Side-chain replacements in a minibinder for a plant DM2 domain

A surface that mixes methionines and aromatic rings with lysines and arginines poses a chemical problem: a binder must shield nonpolar groups from water while accommodating the charges beside them. The target here, a DM2 domain-containing protein from flowering plants (Mesangiospermae), presents such a surface to an 88-residue helical minibinder. All structures and binding outcomes below are computed, not measured.

Target sequence: MSRVFVASRALMAAVSAAGKASSPSSPAASAAPKRGFQVPRPISPALRKFLGGPPSASRTDAMKKIWEHIKANDLQNPANKREINCDEKLKSIFNGKDKVEMMEIAKLLSPHFLKSN

Starting binder: SPEEERAARREFERLLREAIREVRRRFRFYRRMFRVTEEQAEEALEDLIRIVSELLERKFRRGEEFDFEDYLGLVDLLILQRLYDLAN

The two are predicted to dock like this:
Amino acid sequence: MSRVFVASRALMAAVSAAGKASSPSSPAASAAPKRGFQVPRPISPALRKFLGGPPSASRTDAMKKIWEHIKANDLQNPANKREINCDEKLKSIFNGKDKVEMMEIAKLLSPHFLKSN
Amino acid sequence: SPEEERAARREFERLLREAIREVRRRFRFYRRMFRVTEEQAEEALEDLIRIVSELLERKFRRGEEFDFEDYLGLVDLLILQRLYDLAN
């Protein structure tokens, strides 16, 4: 029993065309205020460099970029997918660690979100 | 064609329901590892579902490929990040 789905490119393209009229012409995509980990926060210089320059980011956006980086560079340990083999970019935001567990990432990332005074 | 558009919409809606069901399942599993109140957990889960829905809607609008197994890796990270923040 598998819980993995892969939508075909053709199906997703047809779905995108059908849904396009509902979204692009709207200037406001924010019907509800952002809360919690979707709220952008000022970020450390190291995290800013990792993300490509923005002065603020949400925890959600940072996690997305970290995951995209892990996947794109095949940084997961194939014998244990919850273990990440850090490259130089990840080391820069994970205290120089060579390996991190997925459960550690939130702890290691948290200091990079700065408090507003 | 209109038929293809309706089929695509139905398949997206099926995918979205499955994605949300998996978020709920994984959230309940990971939640036991953290000390959070029921109210904190419910709010966090609602936020996670909103994020998932927005991510999938964006892929839908852009016609991008969606790999569900890759998505589940991101879901795990988001859940763990939120639960850690609530417990600390």
């Amino acid at each position: 029993m598998s819980r993995v789905f892969v939508a075909s490119r053709a199906l997703m393209a047809a779905v995108s065309a059908a849904g396009k009229a509902s979204s692009p012409s709207s200037p406001a995509a924010s019907a509800a205020p952002k809360r919690g980990f979707q709220v952008p926060r000022p970020i450390s210089p190291a995290l800013r460099k990792f993300l490509g320059g923005p002065p603020s980011a949400s925890r959600t956006d940072a996690m997305k970029k970290i995951w995209e980086h892990i996947k794109a560079n095949d940084l997961q340990n194939p014998a244990n997918k919850r273990e990440i083999n850090c490259d130089e970019k990840l080391k820069s935001i994970f205290n120089g660690k060579d390996k991190v567990e997925m459960m550690e990432i939130a702890k290691l990332l948290s200091p990079h979100f700065l408090k507003s005074n | 064609s209109p038929e293809e558009e309706r089929a695509a919409r139905r398949e997206f809606e099926r995918l979205l329901r499955e994605a949300i069901r998996e978020v709920r399942r994984r959230f309940r599993f990971y939640r036991r590892m953290f000390r959070v109140t029921e109210e904190q957990a419910e709010e966090a889960l609602e936020d996670l579902i909103r994020i998932v829905s927005e991510l999938l809607e964006r892929k839908f609008r852009r016609g991008e490929e969606f790999d569900f197994e890759d998505y589940l890796g991101l879901v795990d990270l988001l859940i763990l990040q939120r639960l850690y923040d609530l417990a600390n």

Each round makes replacements in the binder and compares the result with the best design so far.

Round 1 makes R25->E and F68->M. Both original residues lie by target R3, the arginine with a like charge and the phenylalanine in direct contact. The variant ranks lower and is dropped. It cannot be placed reliably on the target, so contacts offer no explanation.

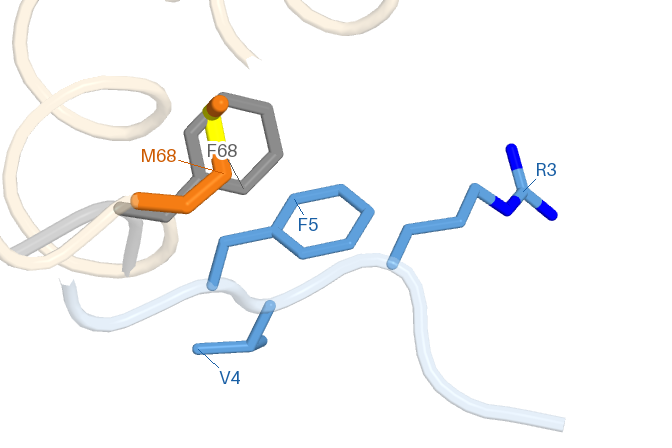
F68->M, laid onto the earlier pose, is shown with target R3, V4 and F5; close-ups have old side chains in gray, new ones in orange and target residues in blue. These views use one predicted model apiece and draw its polar contacts as dashes; the discussion ignores those that don't recur across predictions.

Round 2 tries D47->E and R50->E in the second helix. D47 has no consistent partner, and R50 sits near the similarly charged target R35. Computed binding goes up sharply, and both replacements are kept. E47 lies against target G36 and F37 and hydrogen-bonds to the backbone of F37 and Q38, while E50 forms a salt bridge with R35. The extra methylene probably brings the carboxylate at 47 within reach of the loop, and the charge reversal turns repulsion into attraction, though their shares cannot be separated.

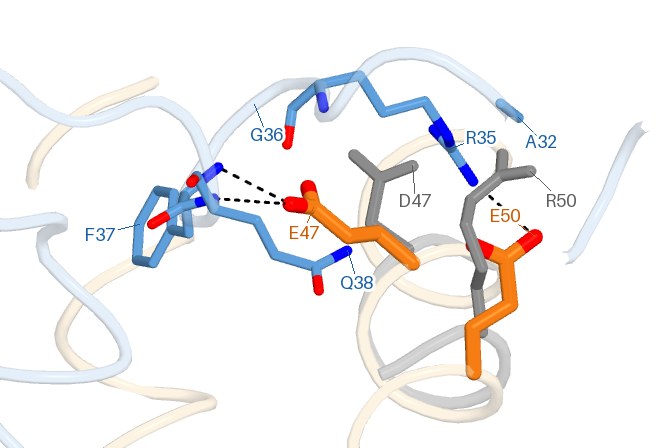
D47->E and R50->E are shown with target R35, G36, F37 and Q38.

Round 3 introduces A8->K and E18->Y. A8 rests against target L11 and V15, and E18 pairs with target R3. The variant is far inferior by the score and is discarded. Neither new residue holds a contact, the binder moves, and its L55 and F68 lose touch with target K64 and R3, respectively. A long, charged side chain may suit the nonpolar patch poorly, and tyrosine cannot replace the salt bridge.

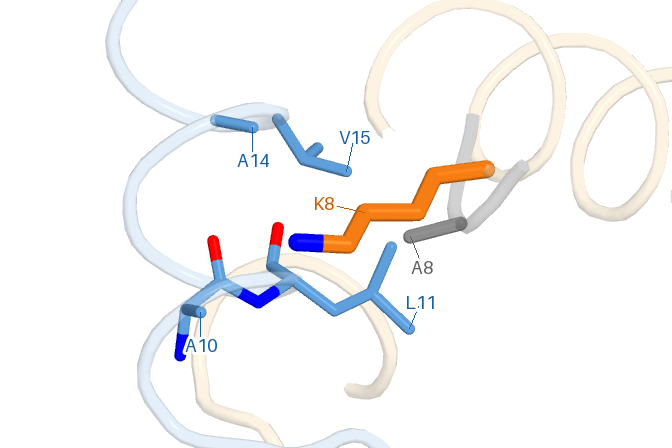
A8->K is shown with target A10, L11, A14 and V15.

In round 4, E50->M replaces the partner of target R35, and R61->Q replaces a residue that grazes target S16. The pair is predicted to impair binding severely and is not kept. No dependable arrangement of the complex emerges, so the lost salt bridge is only a plausible cause.

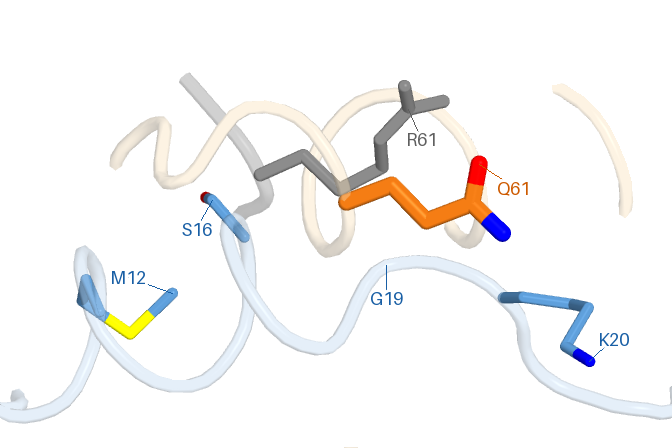
R61->Q is shown with target M12, S16, G19 and K20.

Round 5 combines I51->V and F68->I. I51 contacts target Q38 and T60, and F68 contacts R3. This design comes out ahead in the prediction and becomes the best design so far. V51 adds target F37 to its neighbours, and I68 stays against R3 with a new hydrogen bond between their backbones. Binder L15, E18 and E22 also meet R3, although F60 leaves target V15. The smaller, branched side chains may let the chains sit closer.

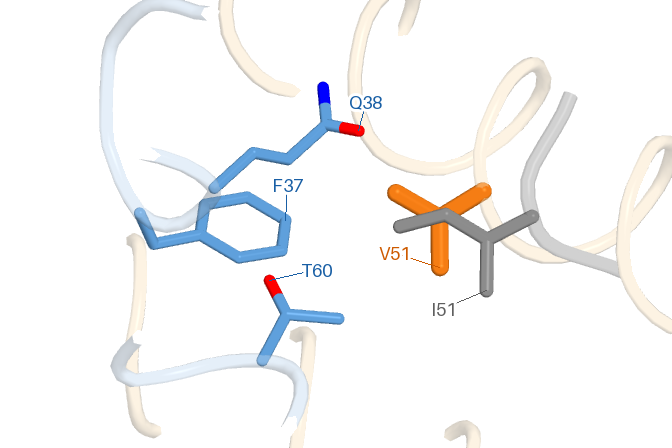
I51->V is shown with target F37, Q38 and T60.

Round 6 brings F29->R and R82->H. F29 makes no regular target contact, while R82 lies against target F37. The variant ranks higher, and both replacements carry forward. R29 also lacks a partner, and H82 remains on F37. The binder settles differently: E47 gains contact with target R35, F60 returns to V15, and L15 and E22 leave R3. Removing a positive charge at 82 may help on this basic surface, but the contacts do not establish a cause.

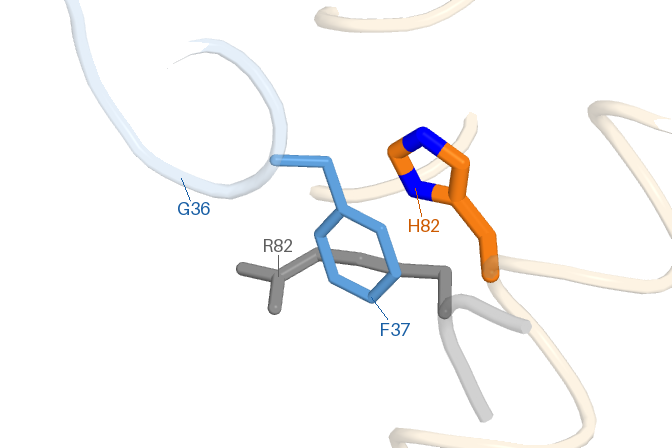
R82->H is shown with target G36 and F37.

Round 7 tests F12->R and R14->A, at residues that only brush target V15 and L11, respectively. Computed binding is essentially unchanged, and the best design so far stands. In a shifted complex, R12 skims target S23, P24 and S25, and A14 skims the target's own A14. Marginal contacts seem to be traded for equally marginal ones.

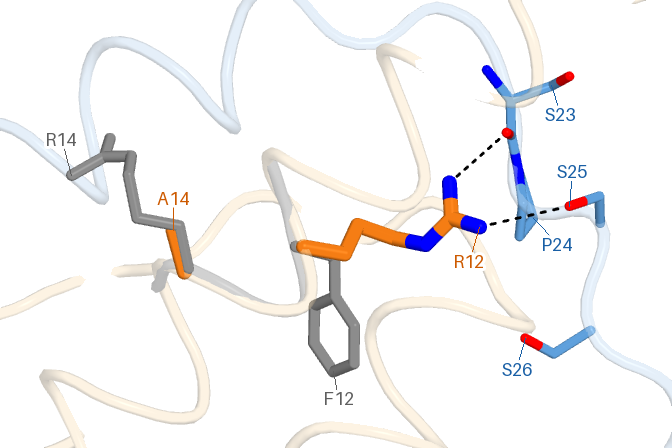
F12->R and R14->A are shown with target S23 through S26, with the old binder laid onto the new pose.

Round 8 makes Y71->L and L72->F. Both original residues meet target F5, the tyrosine only lightly. The variant is level by the score and is not adopted. Neither new side chain maintains a target contact, suggesting that these contacts with F5 contribute little.

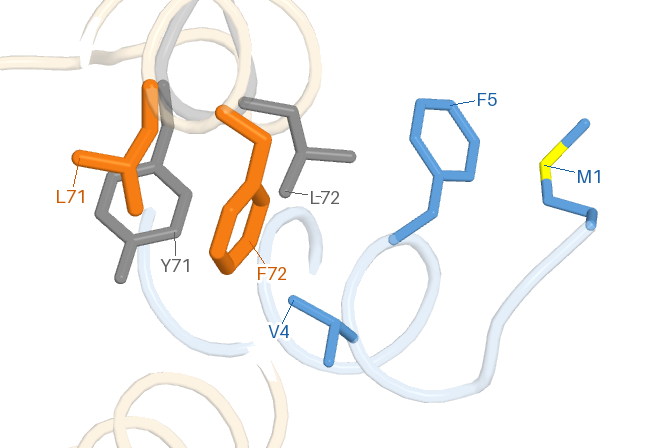
Y71->L and L72->F are shown with target M1, V4 and F5.

Round 9 pairs G63->Y with H82->V. G63, in a binder loop, grazes target S16 and K20, and H82 leans on target F37. The variant falls far behind in the prediction and is set aside. Y63 reaches target V15 and G19, and V82 still meets F37, but the binder is displaced. Its Q81 and D85 lose F37, and Q81 loses a hydrogen bond to the target R59 backbone. New contacts elsewhere apparently do not compensate, and either the bulkier loop residue or the lost histidine could be responsible.

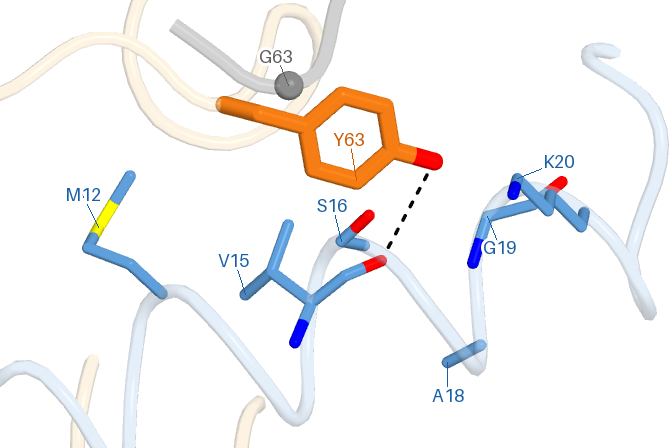
G63->Y is shown with target M12, V15, S16, G19 and K20.

Round 10 applies A19->G and E22->I to two residues resting on target F5. The ranking hardly moves, so neither is kept. G19 loses the contact and I22 only brushes target R3, again suggesting that individual contacts with F5 are dispensable.

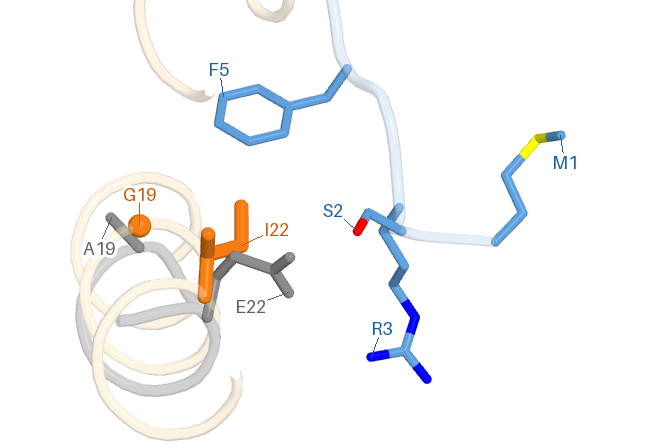
A19->G and E22->I are shown with target M1, S2, R3 and F5.

Round 11 makes Q81->V and D85->E. Q81 touches target F37, R59 and M63 and hydrogen-bonds to the R59 backbone. D85 touches F37, forms a salt bridge with R59 and hydrogen-bonds to target S110. Computed binding goes down, and the variant is dropped. E85 preserves the aspartate's interactions, whereas V81 contacts F37, M63 and A106 but has no side-chain donor for the backbone bond. That loss is the likelier cause, although binder E47 also loses contact with target R35.

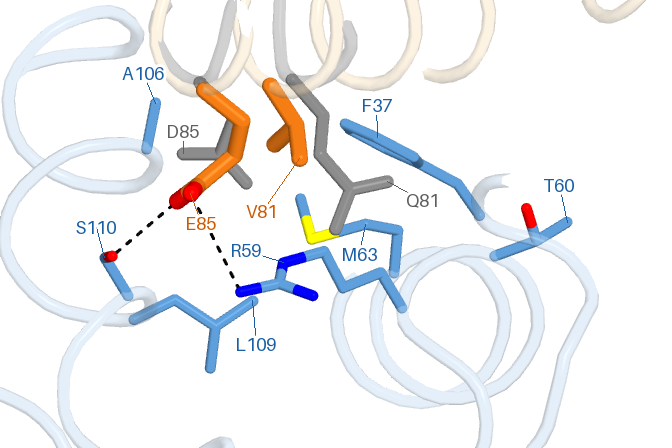
Q81->V and D85->E are shown with target F37, R59, M63, A106 and S110.

Round 12 introduces E11->F and E43->R. E11 sits against target L11, and E43 has only glancing contact with target R35. The pair is predicted to leave binding about the same and is not retained. F11 spreads across target A7, L11, M12 and V15, R43 finds no partner, and E47 loses contact with R35. The wider nonpolar contact may add little, or may be offset by placing another positive charge near the basic loop.

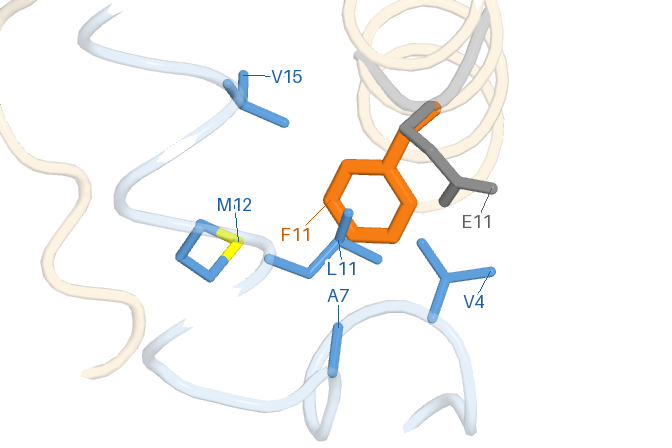
E11->F is shown with target V4, A7, L11, M12 and V15.

Round 13 tries A8->S and E47->L. A8 now lightly touches target V15 and A18, while E47 runs along target R35, G36 and F37 and hydrogen-bonds to the F37 and Q38 backbone. The variant ranks much lower and is discarded. S8 meets target L11, and L47 retains only R35. As the binder shifts, its Q81 loses the bond to target R59, and its E69 loses a salt bridge with target K81. Leucine's inability to make the loop hydrogen bonds is a likely cause, but both variants that replace A8 fare badly, so that position may matter too.

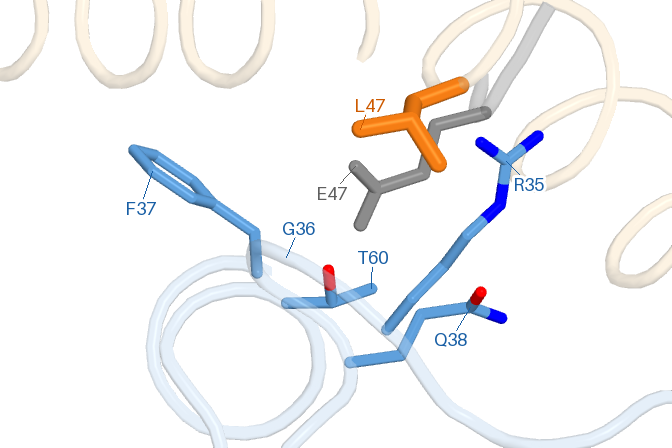
E47->L is shown with target R35, G36, F37, Q38 and T60.

Round 14 makes the conservative replacements E65->D and Y71->F, at residues with slight contacts to target S16 and F5, respectively. The prediction is about even, and the best design so far is unchanged. D65 still skims S16, and F71 has no persistent contact. Position 71 appears tolerant, as in round 8.

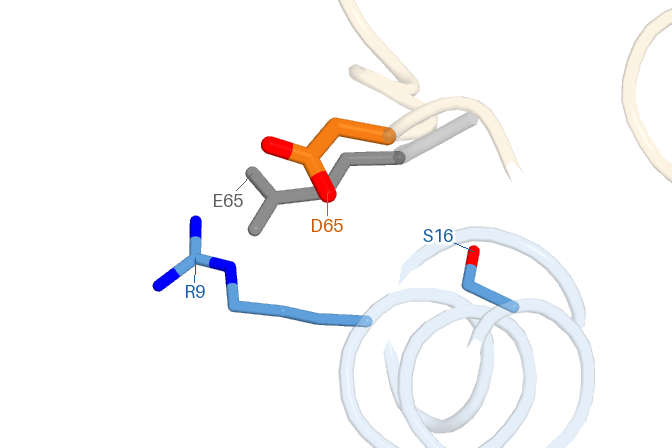
E65->D is shown with target R9 and S16.

Round 15 combines Q81->L and Y84->F. Q81 holds its place among target F37, R59 and M63, bonded to the R59 backbone, and Y84 lies along target A106, K107 and S110. The variant is inferior by the score and is not kept. L81 retains those neighbours and adds A106 but lacks the hydrogen bond. F84 no longer reaches S110, and binder D85 loses its bond to that serine. Together with round 11, this suggests that nonpolar contact cannot substitute for the amide at 81, though the missing tyrosine hydroxyl may also count.

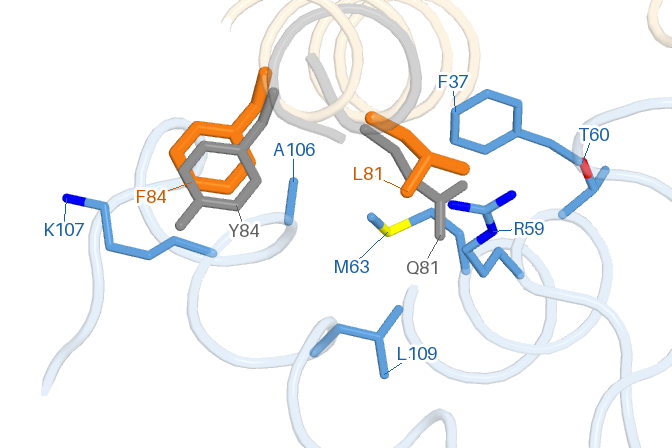
Q81->L and Y84->F are shown with target F37, R59, M63, A106 and K107.

Round 16 tests E22->W and E64->M. E22 rests on target F5, and E64 makes a backbone hydrogen bond with target S16. The pair is predicted to impair binding and is dropped. W22 finds no lasting partner, and M64 only grazes target M12 and V15. Since isoleucine at 22 is tolerated in round 10, the lost bond at 64 or the bulk of tryptophan seems a likelier cause than the loss of E22 itself.

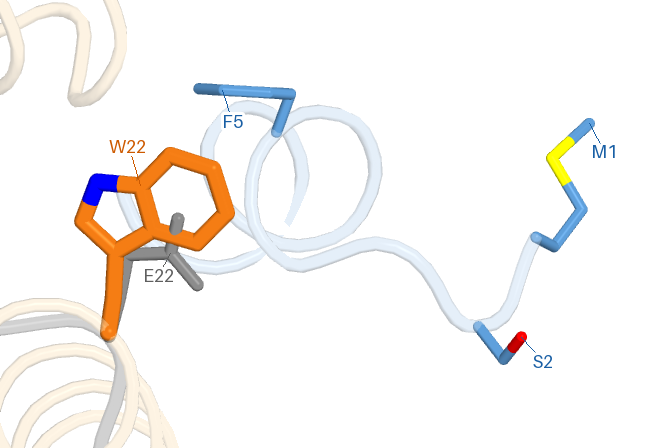
E22->W is shown with target M1, S2 and F5.

The best design overall comes from round 6 and carries F29->R, D47->E, R50->E, I51->V, F68->I and R82->H. It ranks far higher than the start, and its interface is predicted with confidence.

Final binder: SPEEERAARREFERLLREAIREVRRRFRRYRRMFRVTEEQAEEALEELIEVVSELLERKFRRGEEFDIEDYLGLVDLLILQHLYDLAN

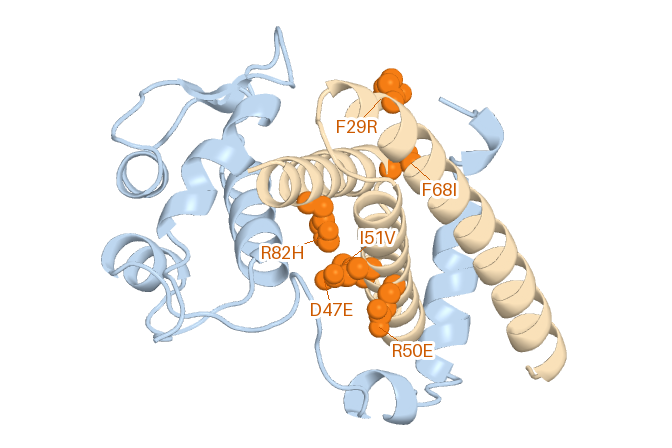
The final complex is shown with the target in pale blue, the binder in pale orange and side chains that differ from the start as orange spheres.

The predictions favor a nonpolar core bordered by well-placed polar groups. Binder L74, L77, L78 and L80 cover the target surface formed by T60, M63, W67, M102, M103 and I105, although no round varies them. Along the target loop from R35 to Q38, the favored residues are glutamate at 47 for backbone hydrogen bonds, glutamate at 50 for the salt bridge, and valine at 51. Around target F37, R59 and S110, they are glutamine at 81, histidine at 82, tyrosine at 84 and an acid at 85. Isoleucine at 68 and alanine at 8 suit the target's N-terminal region, where many peripheral contacts appear interchangeable.

Because replacements come in pairs, these preferences remain inferences. The predictions argue against a positive charge facing target R35, against bulky residues in the binder loop at 63 and 64, and most consistently against trading the hydrogen bonds or salt bridge at 47, 50 and 81 for nonpolar side chains.